# A minibinder against a bacterial SRPBCC domain-containing protein

The starting design is a largely helical, 94-residue minibinder that lies against a bacterial SRPBCC domain-containing protein.

Target sequence: MRGDRPGEPIRWRMHIGATPEQVFAALDSDEGRAAFWAETATETDSIIDFRFINGYEHKSKILRREPPGVFEIAYFGGAVRFELACDGDGGTDLLLTHDYSDIESWGEVHAGWLNVLFPLKAWLQHGIDLRNHDRQRSWNEGYADQ

Starting design: SKEKEKIKEELKEELKEALKEAKENGEPEVAKQFENLIKNAEKAPVLSTKKERDANEKEVKELLSEEQFKEYKKRFAANPIKPIPPKEVAKIFS

Predicted starting complex, target first:
Amino acid sequence: MRGDRPGEPIRWRMHIGATPEQVFAALDSDEGRAAFWAETATETDSIIDFRFINGYEHKSKILRREPPGVFEIAYFGGAVRFELACDGDGGTDLLLTHDYSDIESWGEVHAGWLNVLFPLKAWLQHGIDLRNHDRQRSWNEGYADQ
Amino acid sequence: SKEKEKIKEELKEELKEALKEAKENGEPEVAKQFENLIKNAEKAPVLSTKKERDANEKEVKELLSEEQFKEYKKRFAANPIKPIPPKEVAKIFS
């Protein structure tokens, strides 16, 4: 049940050819988050300090940390929760739910999660870094990739 | 290598199918993201293959005690893509 309109939670489902433990570790480690999500994302005292290449920063309190199945943090516009289920064959079915509150930017944030989720999949499943590392072509400059 | 080229082609095909679906569903913001991801995939290096990662982990397991290996897996699970050389891992745990 994908959230596909403003006023509802953002939802994405994705299959990843890596175990729930591997996916959880990518979400729950400084090095993992820096590989697919942000330029840096260092945890201190259960708060993750996200710093993005475009200059955005967010201090995200960890709300739920239940390995290997649930990782939830405070985030821009509301909490984001990752739910990770074993697919029965060594892979993971990931569900992202983001209680995003700003109706005007909902569509951009909804689509923008693909620039986090596909780099996560590519990194864990294929060994590929899909992120845009060009500061001059960041989100703030109208480029959708990071 | 041919293996790394096949991995990139597999990723690109997945992204192209997702782009096709986004266009068919009338989701232009989503389609734009897939267009950009495809561009990135064209240029992105394959940092390691599954074969390389498995071989690295096997060698690390041989250098560490069972208890050390469990700790290694907890600490470095997020690094399967850029494996740390086994001798360097052993130094960390020595």
């Amino acid at each position: 049940m994908r959230g596909d309109r403003p006023g509802e939670p953002i939802r994405w489902r994705m299959h990843i050819g890596a175990t729930p433990e591997q996916v959880f570790a990518a979400l729950d480690s400084d090095e993992g988050r820096a590989a697919f999500w942000a330029e840096t994302a260092t945890e201190t005292d259960s708060i993750i300090d996200f710093r993005f290449i475009n200059g955005y920063e967010h201090k995200s309190k960890i709300l739920r940390r239940e390995p290997p199945g649930v990782f939830e943090i405070a985030y821009f516009g509301g909490a984001v929760r990752f739910e990770l289920a074993c697919d029965g064959d060594g892979g993971t079915d990931l569900l992202l739910t983001h209680d995003y509150s700003d109706i005007e930017s909902w569509g951009e944030v909804h689509a923008g999660w693909l620039n986090v989720l596909f780099p996560l999949k590519a990194w864990l499943q294929h060994g590929i870094d899909l992120r845009n590392h060009d500061r001059q072509r960041s989100w703030n400059e109208g480029y959708a990739d990071q | 290598s041919k293996e790394k080229e096949k991995i990139k082609e597999e990723l690109k095909e997945e992204l192209k199918e997702a782009l096709k679906e986004a266009k068919e569903n009338g989701e232009p913001e989503v389609a734009k993201q897939f267009e950009n991801l495809i561009k990135n995939a064209e240029k992105a290096p394959v940092l390691s293959t599954k074969k390389e990662r498995d071989a690295n982990e096997k060698e690390v397991k041989e250098l560490l005690s069972e208890e050390q290996f469990k700790e290694y897996k907890k600490r470095f699970a997020a690094n399967p893509i850029k494996p740390i050389p086994p001798k360097e891992v052993a130094k960390i745990f020595s």

The binder's first two helices cover a hydrophobic patch formed by the target's Leu114, Phe118, Ile128 and Leu130, while binder loops reach the target's Trp123 and Gly127. All structures here are models, and every effect on binding is a computed judgment of the modelled interface, not a measurement.

## Helix 2 and its neighbours

The first mutant is E21D+N40R. Binder Glu21 has no regular partner, while Asn40 hydrogen-bonds to the target's Asp145 and Leu130 backbone. The pair is predicted to be beneficial and becomes the best design so far. Asp21 stays out of contact; Arg40 keeps the backbone bond, hydrogen-bonds to target Asn115 and touches Asn132. Arginine's reach may help, although neither replacement is tested alone.

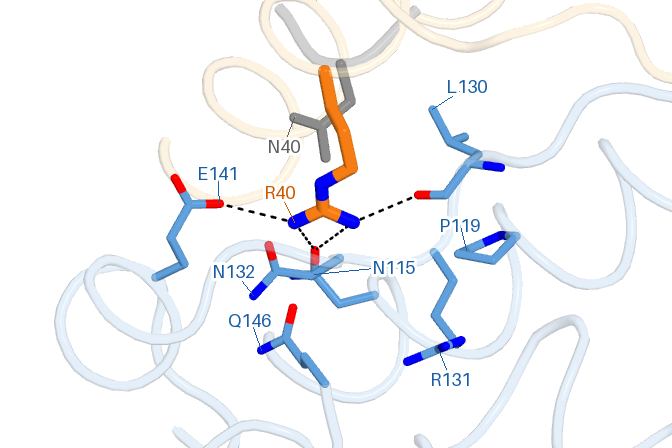
N40R near target Asn115, Leu130 and Asn132, with the old side chain gray, the new one orange and target residues blue. Dashes in these pictures mark polar contacts in a single prediction; the discussion ignores those that don't recur across predictions.

I7F+A44L alters binder Ile7, which rests on target His126 and Ile128, and Ala44, which skims target residues 128–130. Predicted binding is much weaker. Leu44 meets target Leu130, but Phe7 only grazes its partners, suggesting that the added bulk fits poorly.

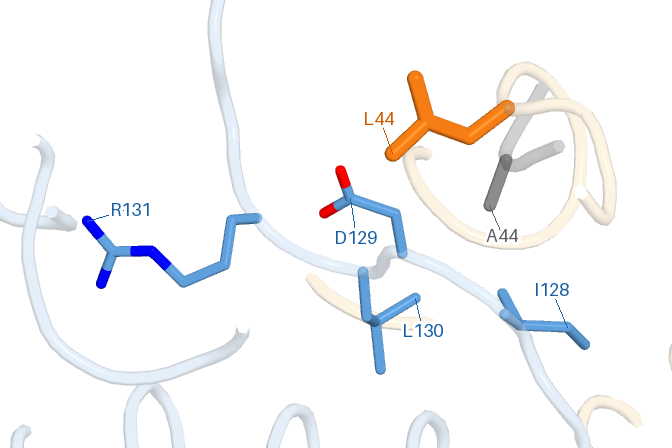
A44L beside target Ile128, Asp129 and Leu130.

L37Y+R40N replaces binder Leu37, seated against target Leu114, Phe118 and Leu130, and returns Arg40, bonded to target Asn115 and Leu130, to asparagine. The result is a large predicted loss. No reliable placement emerges, so contacts cannot explain it, though tyrosine may be too large and polar for this patch.

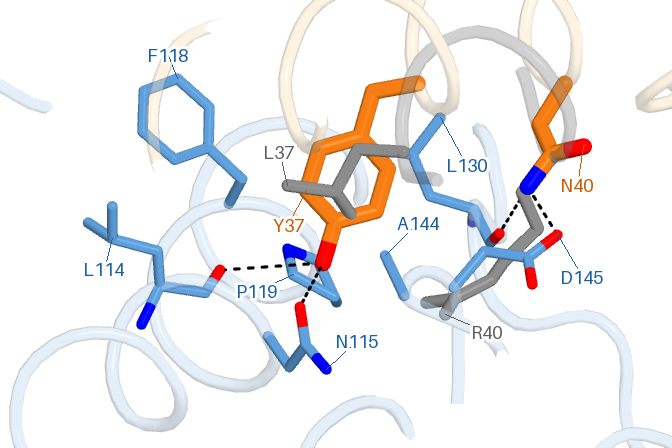
L37Y+R40N with target Leu114, Phe118, Leu130 and Asp145.

## Loops and the edge of the interface

In E27L+A78L, binder Glu27 starts out brushing the target's N-terminus, and Ala78 touches target Ala25. The mutant is predicted to be neutral and is not kept. Leu27 has no lasting partner, while Leu78 extends to target Ala26 and Trp123. Extra hydrophobic contact here brings no evident net benefit.

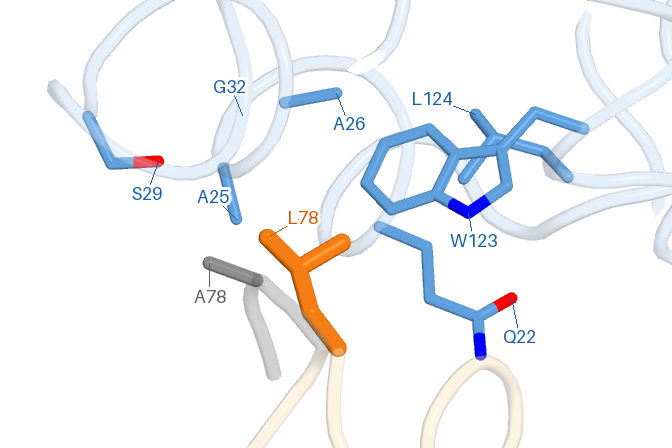
A78L near target Ala25, Ala26 and Trp123.

I7L+K8L changes binder Ile7, against target His126 and Ile128, and Lys8, which just reaches Ile128. It is predicted to weaken binding substantially. Leu7 retains only His126, and Leu8 takes up Ile128. These contacts leave the size of the loss unexplained.

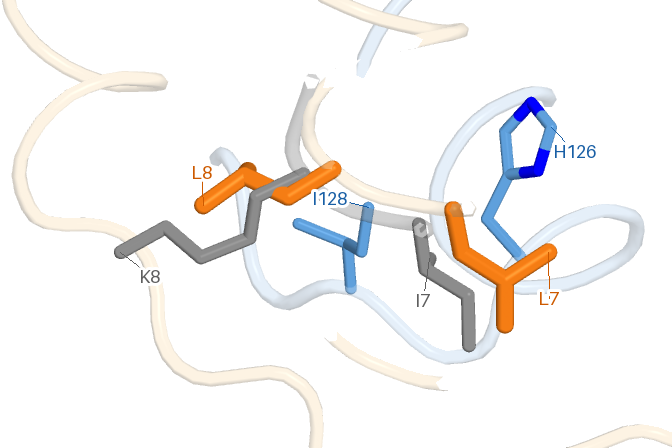
I7L+K8L beside target His126 and Ile128.

N25K+L47A pairs binder Asn25, which lacks a partner, with Leu47, which touches target Asp129 and shares a backbone hydrogen bond with Gly127. This mutant is predicted to be deleterious. Lys25 also finds no partner; Ala47 preserves the backbone bond but loses Asp129, so the leucine side chain probably contributes too.

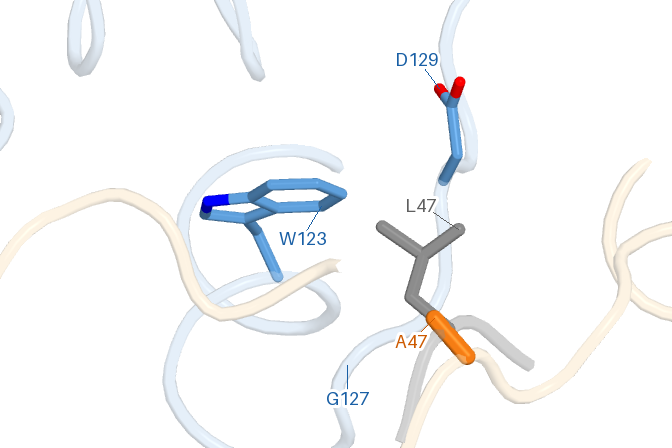
L47A with target Trp123, Gly127 and Asp129.

## Polar contacts and the Phe118 patch

R40T+R53Q removes binder Arg40, bonded to target Asn115 and Leu130, and Arg53, lightly touching target Gln125 and Gly127. A large predicted loss follows. Thr40 trades those bonds for one to target Asp145, and Gln53 falls out of contact. Giving up the Leu130 backbone bond is one plausible cost.

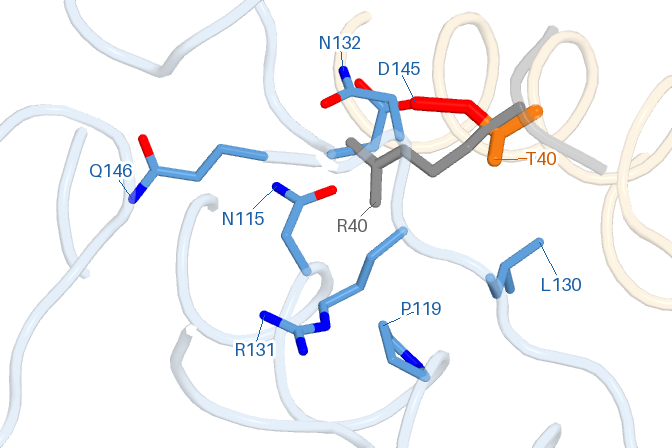
R40T among target Asn115, Leu130, Arg131 and Asp145.

L15Q+A78K replaces binder Leu15, lying against target Phe118, and Ala78, against target Ala25. Predicted binding is far weaker. Lys78 shifts to target Ser29, while Gln15 only skims Phe118 and Leu130. A polar amide is probably a poor substitute for leucine beside an aromatic ring.

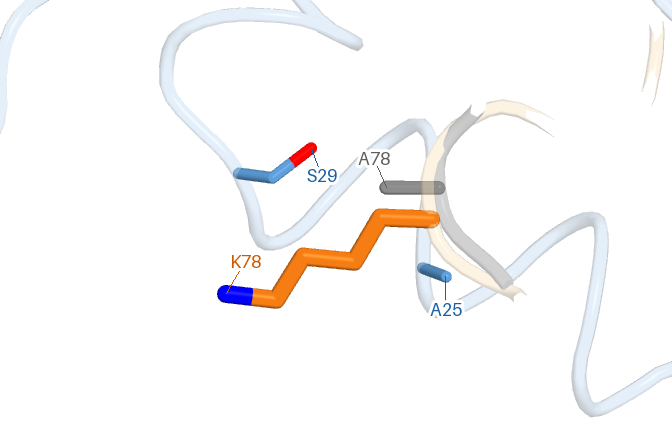
A78K near target Ala25 and Ser29.

I7H+R40N changes binder Ile7, touching target His126 and Ile128, and Arg40, bonded to target Asn115 and Leu130. It gives a large predicted gain and becomes the best design so far. His7 hydrogen-bonds to target His126, something isoleucine, leucine and phenylalanine side chains cannot do, and Asn40 retains the Leu130 backbone bond. In helix 3, binder Lys50 and Glu57 gain hydrogen bonds to target Gln22. His7 is a plausible driver, since Asn40 was present at the start, but its effect is not isolated. Asn40's acceptability here also points to Tyr37 as the problem in L37Y+R40N.

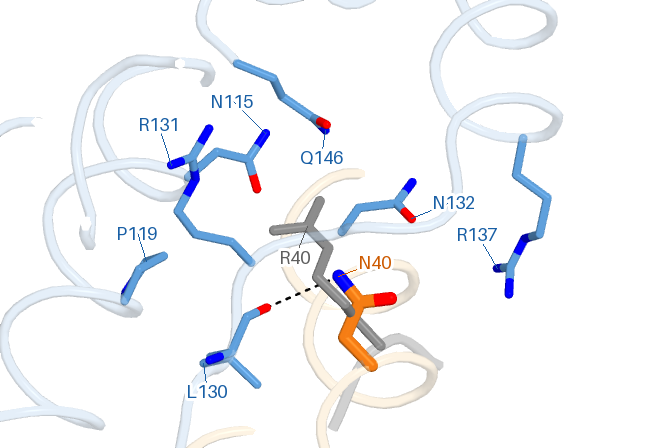
R40N with target Asn115, Leu130 and Asn132.

## Helix 3 and the hydrophobic face of helix 1

E27I+E57D alters binder Glu27, which brushes target Arg2, and Glu57, bonded to target Gln22. The pair is predicted to be strongly deleterious. Neither new residue holds a contact, and binder Lys50 also loses Gln22. Aspartate keeps the charge but may be too short to bridge the gap.

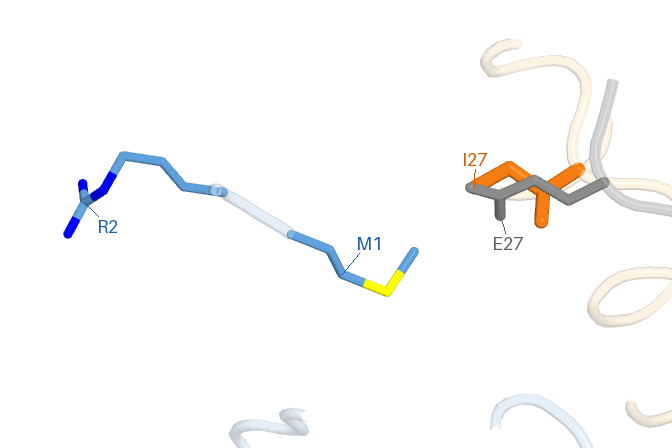
E27I near target Met1 and Arg2.

K8S+L11V shortens binder Lys8, grazing target Ile128, and Leu11, nestled among target Ala122, His126, Ile128 and Leu130. It is predicted to weaken binding greatly. Ser8 still grazes Ile128, but Val11 misses Ala122, and binder Lys50 and Glu57 lose their bonds to target Gln22. An underfilled pocket may shift the whole binder.

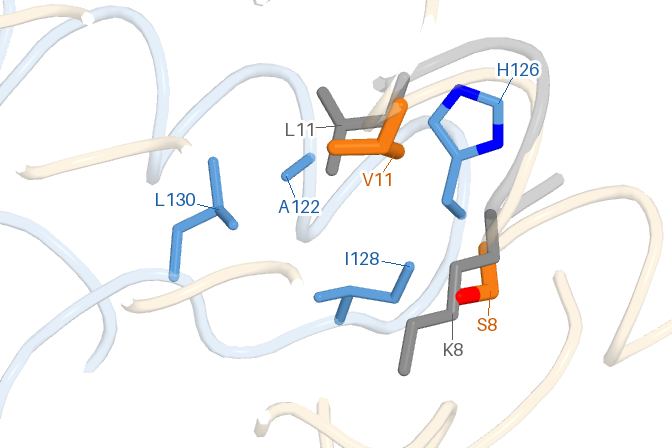
K8S+L11V with target Ala122, His126, Ile128 and Leu130.

L15N+E29L replaces binder Leu15, against target Phe118, and Glu29, against target Gly107. The predicted loss is large. The binder's position becomes uncertain, leaving no contacts to interpret, but the result echoes the earlier mutant with an amide at position 15.

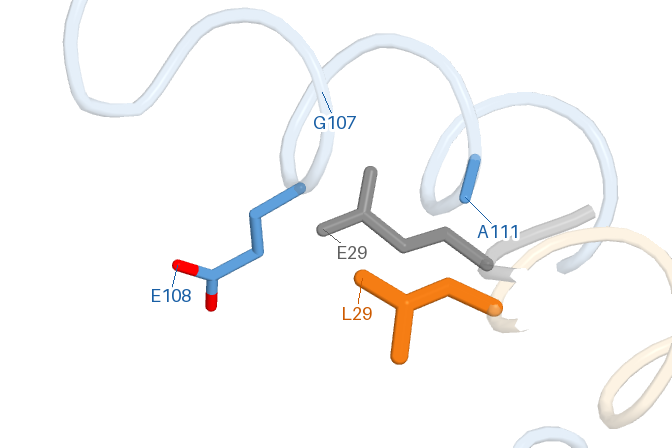
E29L near target Gly107, Glu108 and Ala111.

## Around the target's Trp123

R53Q+I81L changes binder Arg53, now bonded to the backbone of target Trp123 and Leu124, and Ile81, which touches target Trp123 and residues 127–129. Predicted binding is much weaker. Gln53 loses contact, Leu81 keeps only Trp123, and binder Lys50 and Asp54 release target Gln22. Arginine's reach and isoleucine's branching may both matter.

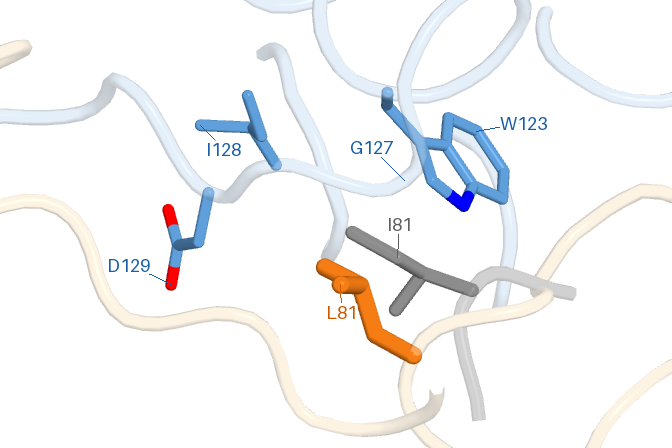
I81L beside target Trp123, Gly127, Ile128 and Asp129.

K73H+I81R alters binder Lys73, skimming target Ala25, Asp28 and Ser29, and again Ile81 in its niche by target Trp123. This mutant is predicted to be highly deleterious. His73 has no stable partner, and Arg81 leaves the niche to graze target His133. A long, charged side chain seems ill suited to this site.

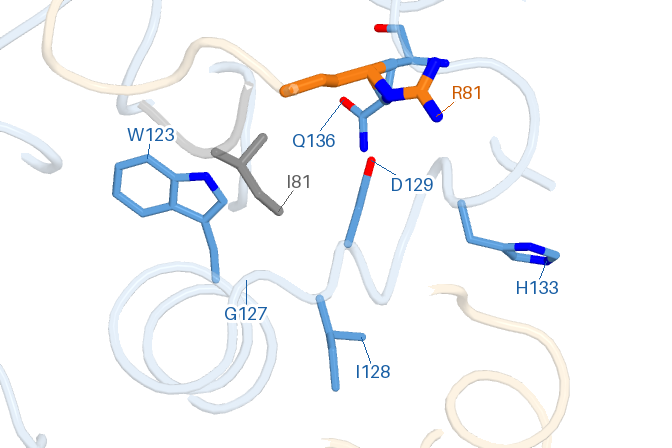
I81R with target Trp123, Ile128 and His133.

## Backbone geometry in helices 2 and 4

E29K+L37P replaces binder Glu29, against target Gly107, and Leu37, against target Leu114, Phe118 and Leu130. The outcome is a large predicted loss. Lys29 still meets Gly107, but Pro37 abandons Leu114 and Phe118, touching Leu130 and Asp145. Proline probably both underfills the patch and distorts the helix.

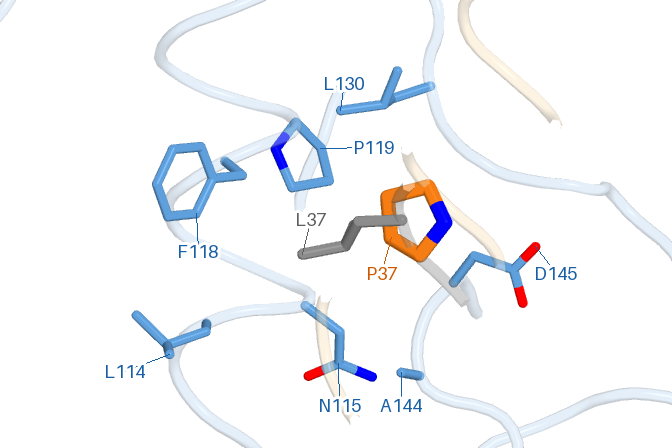
L37P among target Leu114, Phe118, Leu130 and Asp145.

A44V+R75N changes binder Ala44, skimming target Ile128 and Asp129, and Arg75, whose backbone bonds to that of target Glu31. It is predicted to weaken binding sharply. Val44 sits much as alanine did, but Asn75 loses contact, and binder Lys74 loses its backbone bond to target Asp30. Asparagine may favor a different local backbone shape.

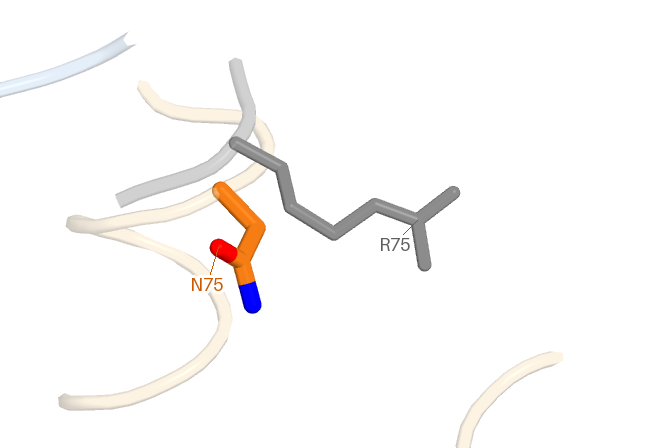
R75N, with no target residue near enough to be drawn.

## What this target wants

The best design overall carries I7H+E21D, with position 40 back at asparagine. Its interface is modelled with confidence, and its predicted binding is far stronger than the starting design's.

Final design: SKEKEKHKEELKEELKEALKDAKENGEPEVAKQFENLIKNAEKAPVLSTKKERDANEKEVKELLSEEQFKEYKKRFAANPIKPIPPKEVAKIFS

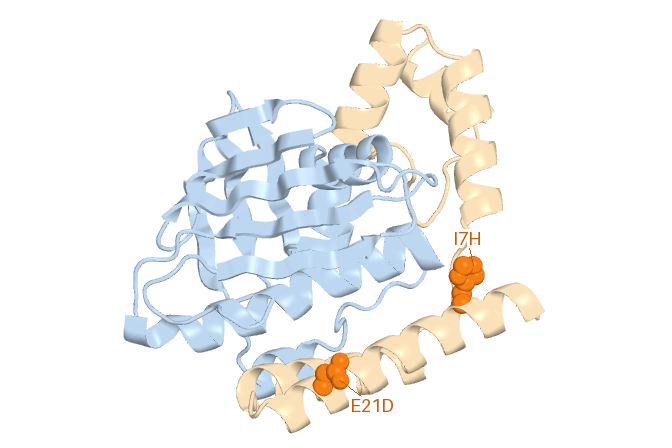
The final complex, with the target pale blue, the binder pale orange and side chains that differ from the start as orange spheres.

The predictions favor a hydrophobic centre: binder Leu11, Leu15 and Leu37, alongside the untested Val30 and Phe34, covering the target's Leu114, Phe118, Ile128 and Leu130. They also favor a branched isoleucine at binder position 81, beside target Trp123.

Around this centre, they favor polar groups with the right reach: histidine at binder position 7 for target His126, asparagine at 40 for the Leu130 backbone, arginine at 53 for the Trp123 and Leu124 backbone, and Lys50, Asp54 and Glu57 for target Gln22. Binder Leu47, Lys74 and Arg75 add backbone-to-backbone bonds.

Because replacements came in pairs, individual preferences remain inferences. Still, the predictions argue against polar, shortened or helix-breaking residues in the hydrophobic centre, against shortening binder Arg53 or Glu57, and against expecting a gain simply from more hydrophobic bulk at the rim.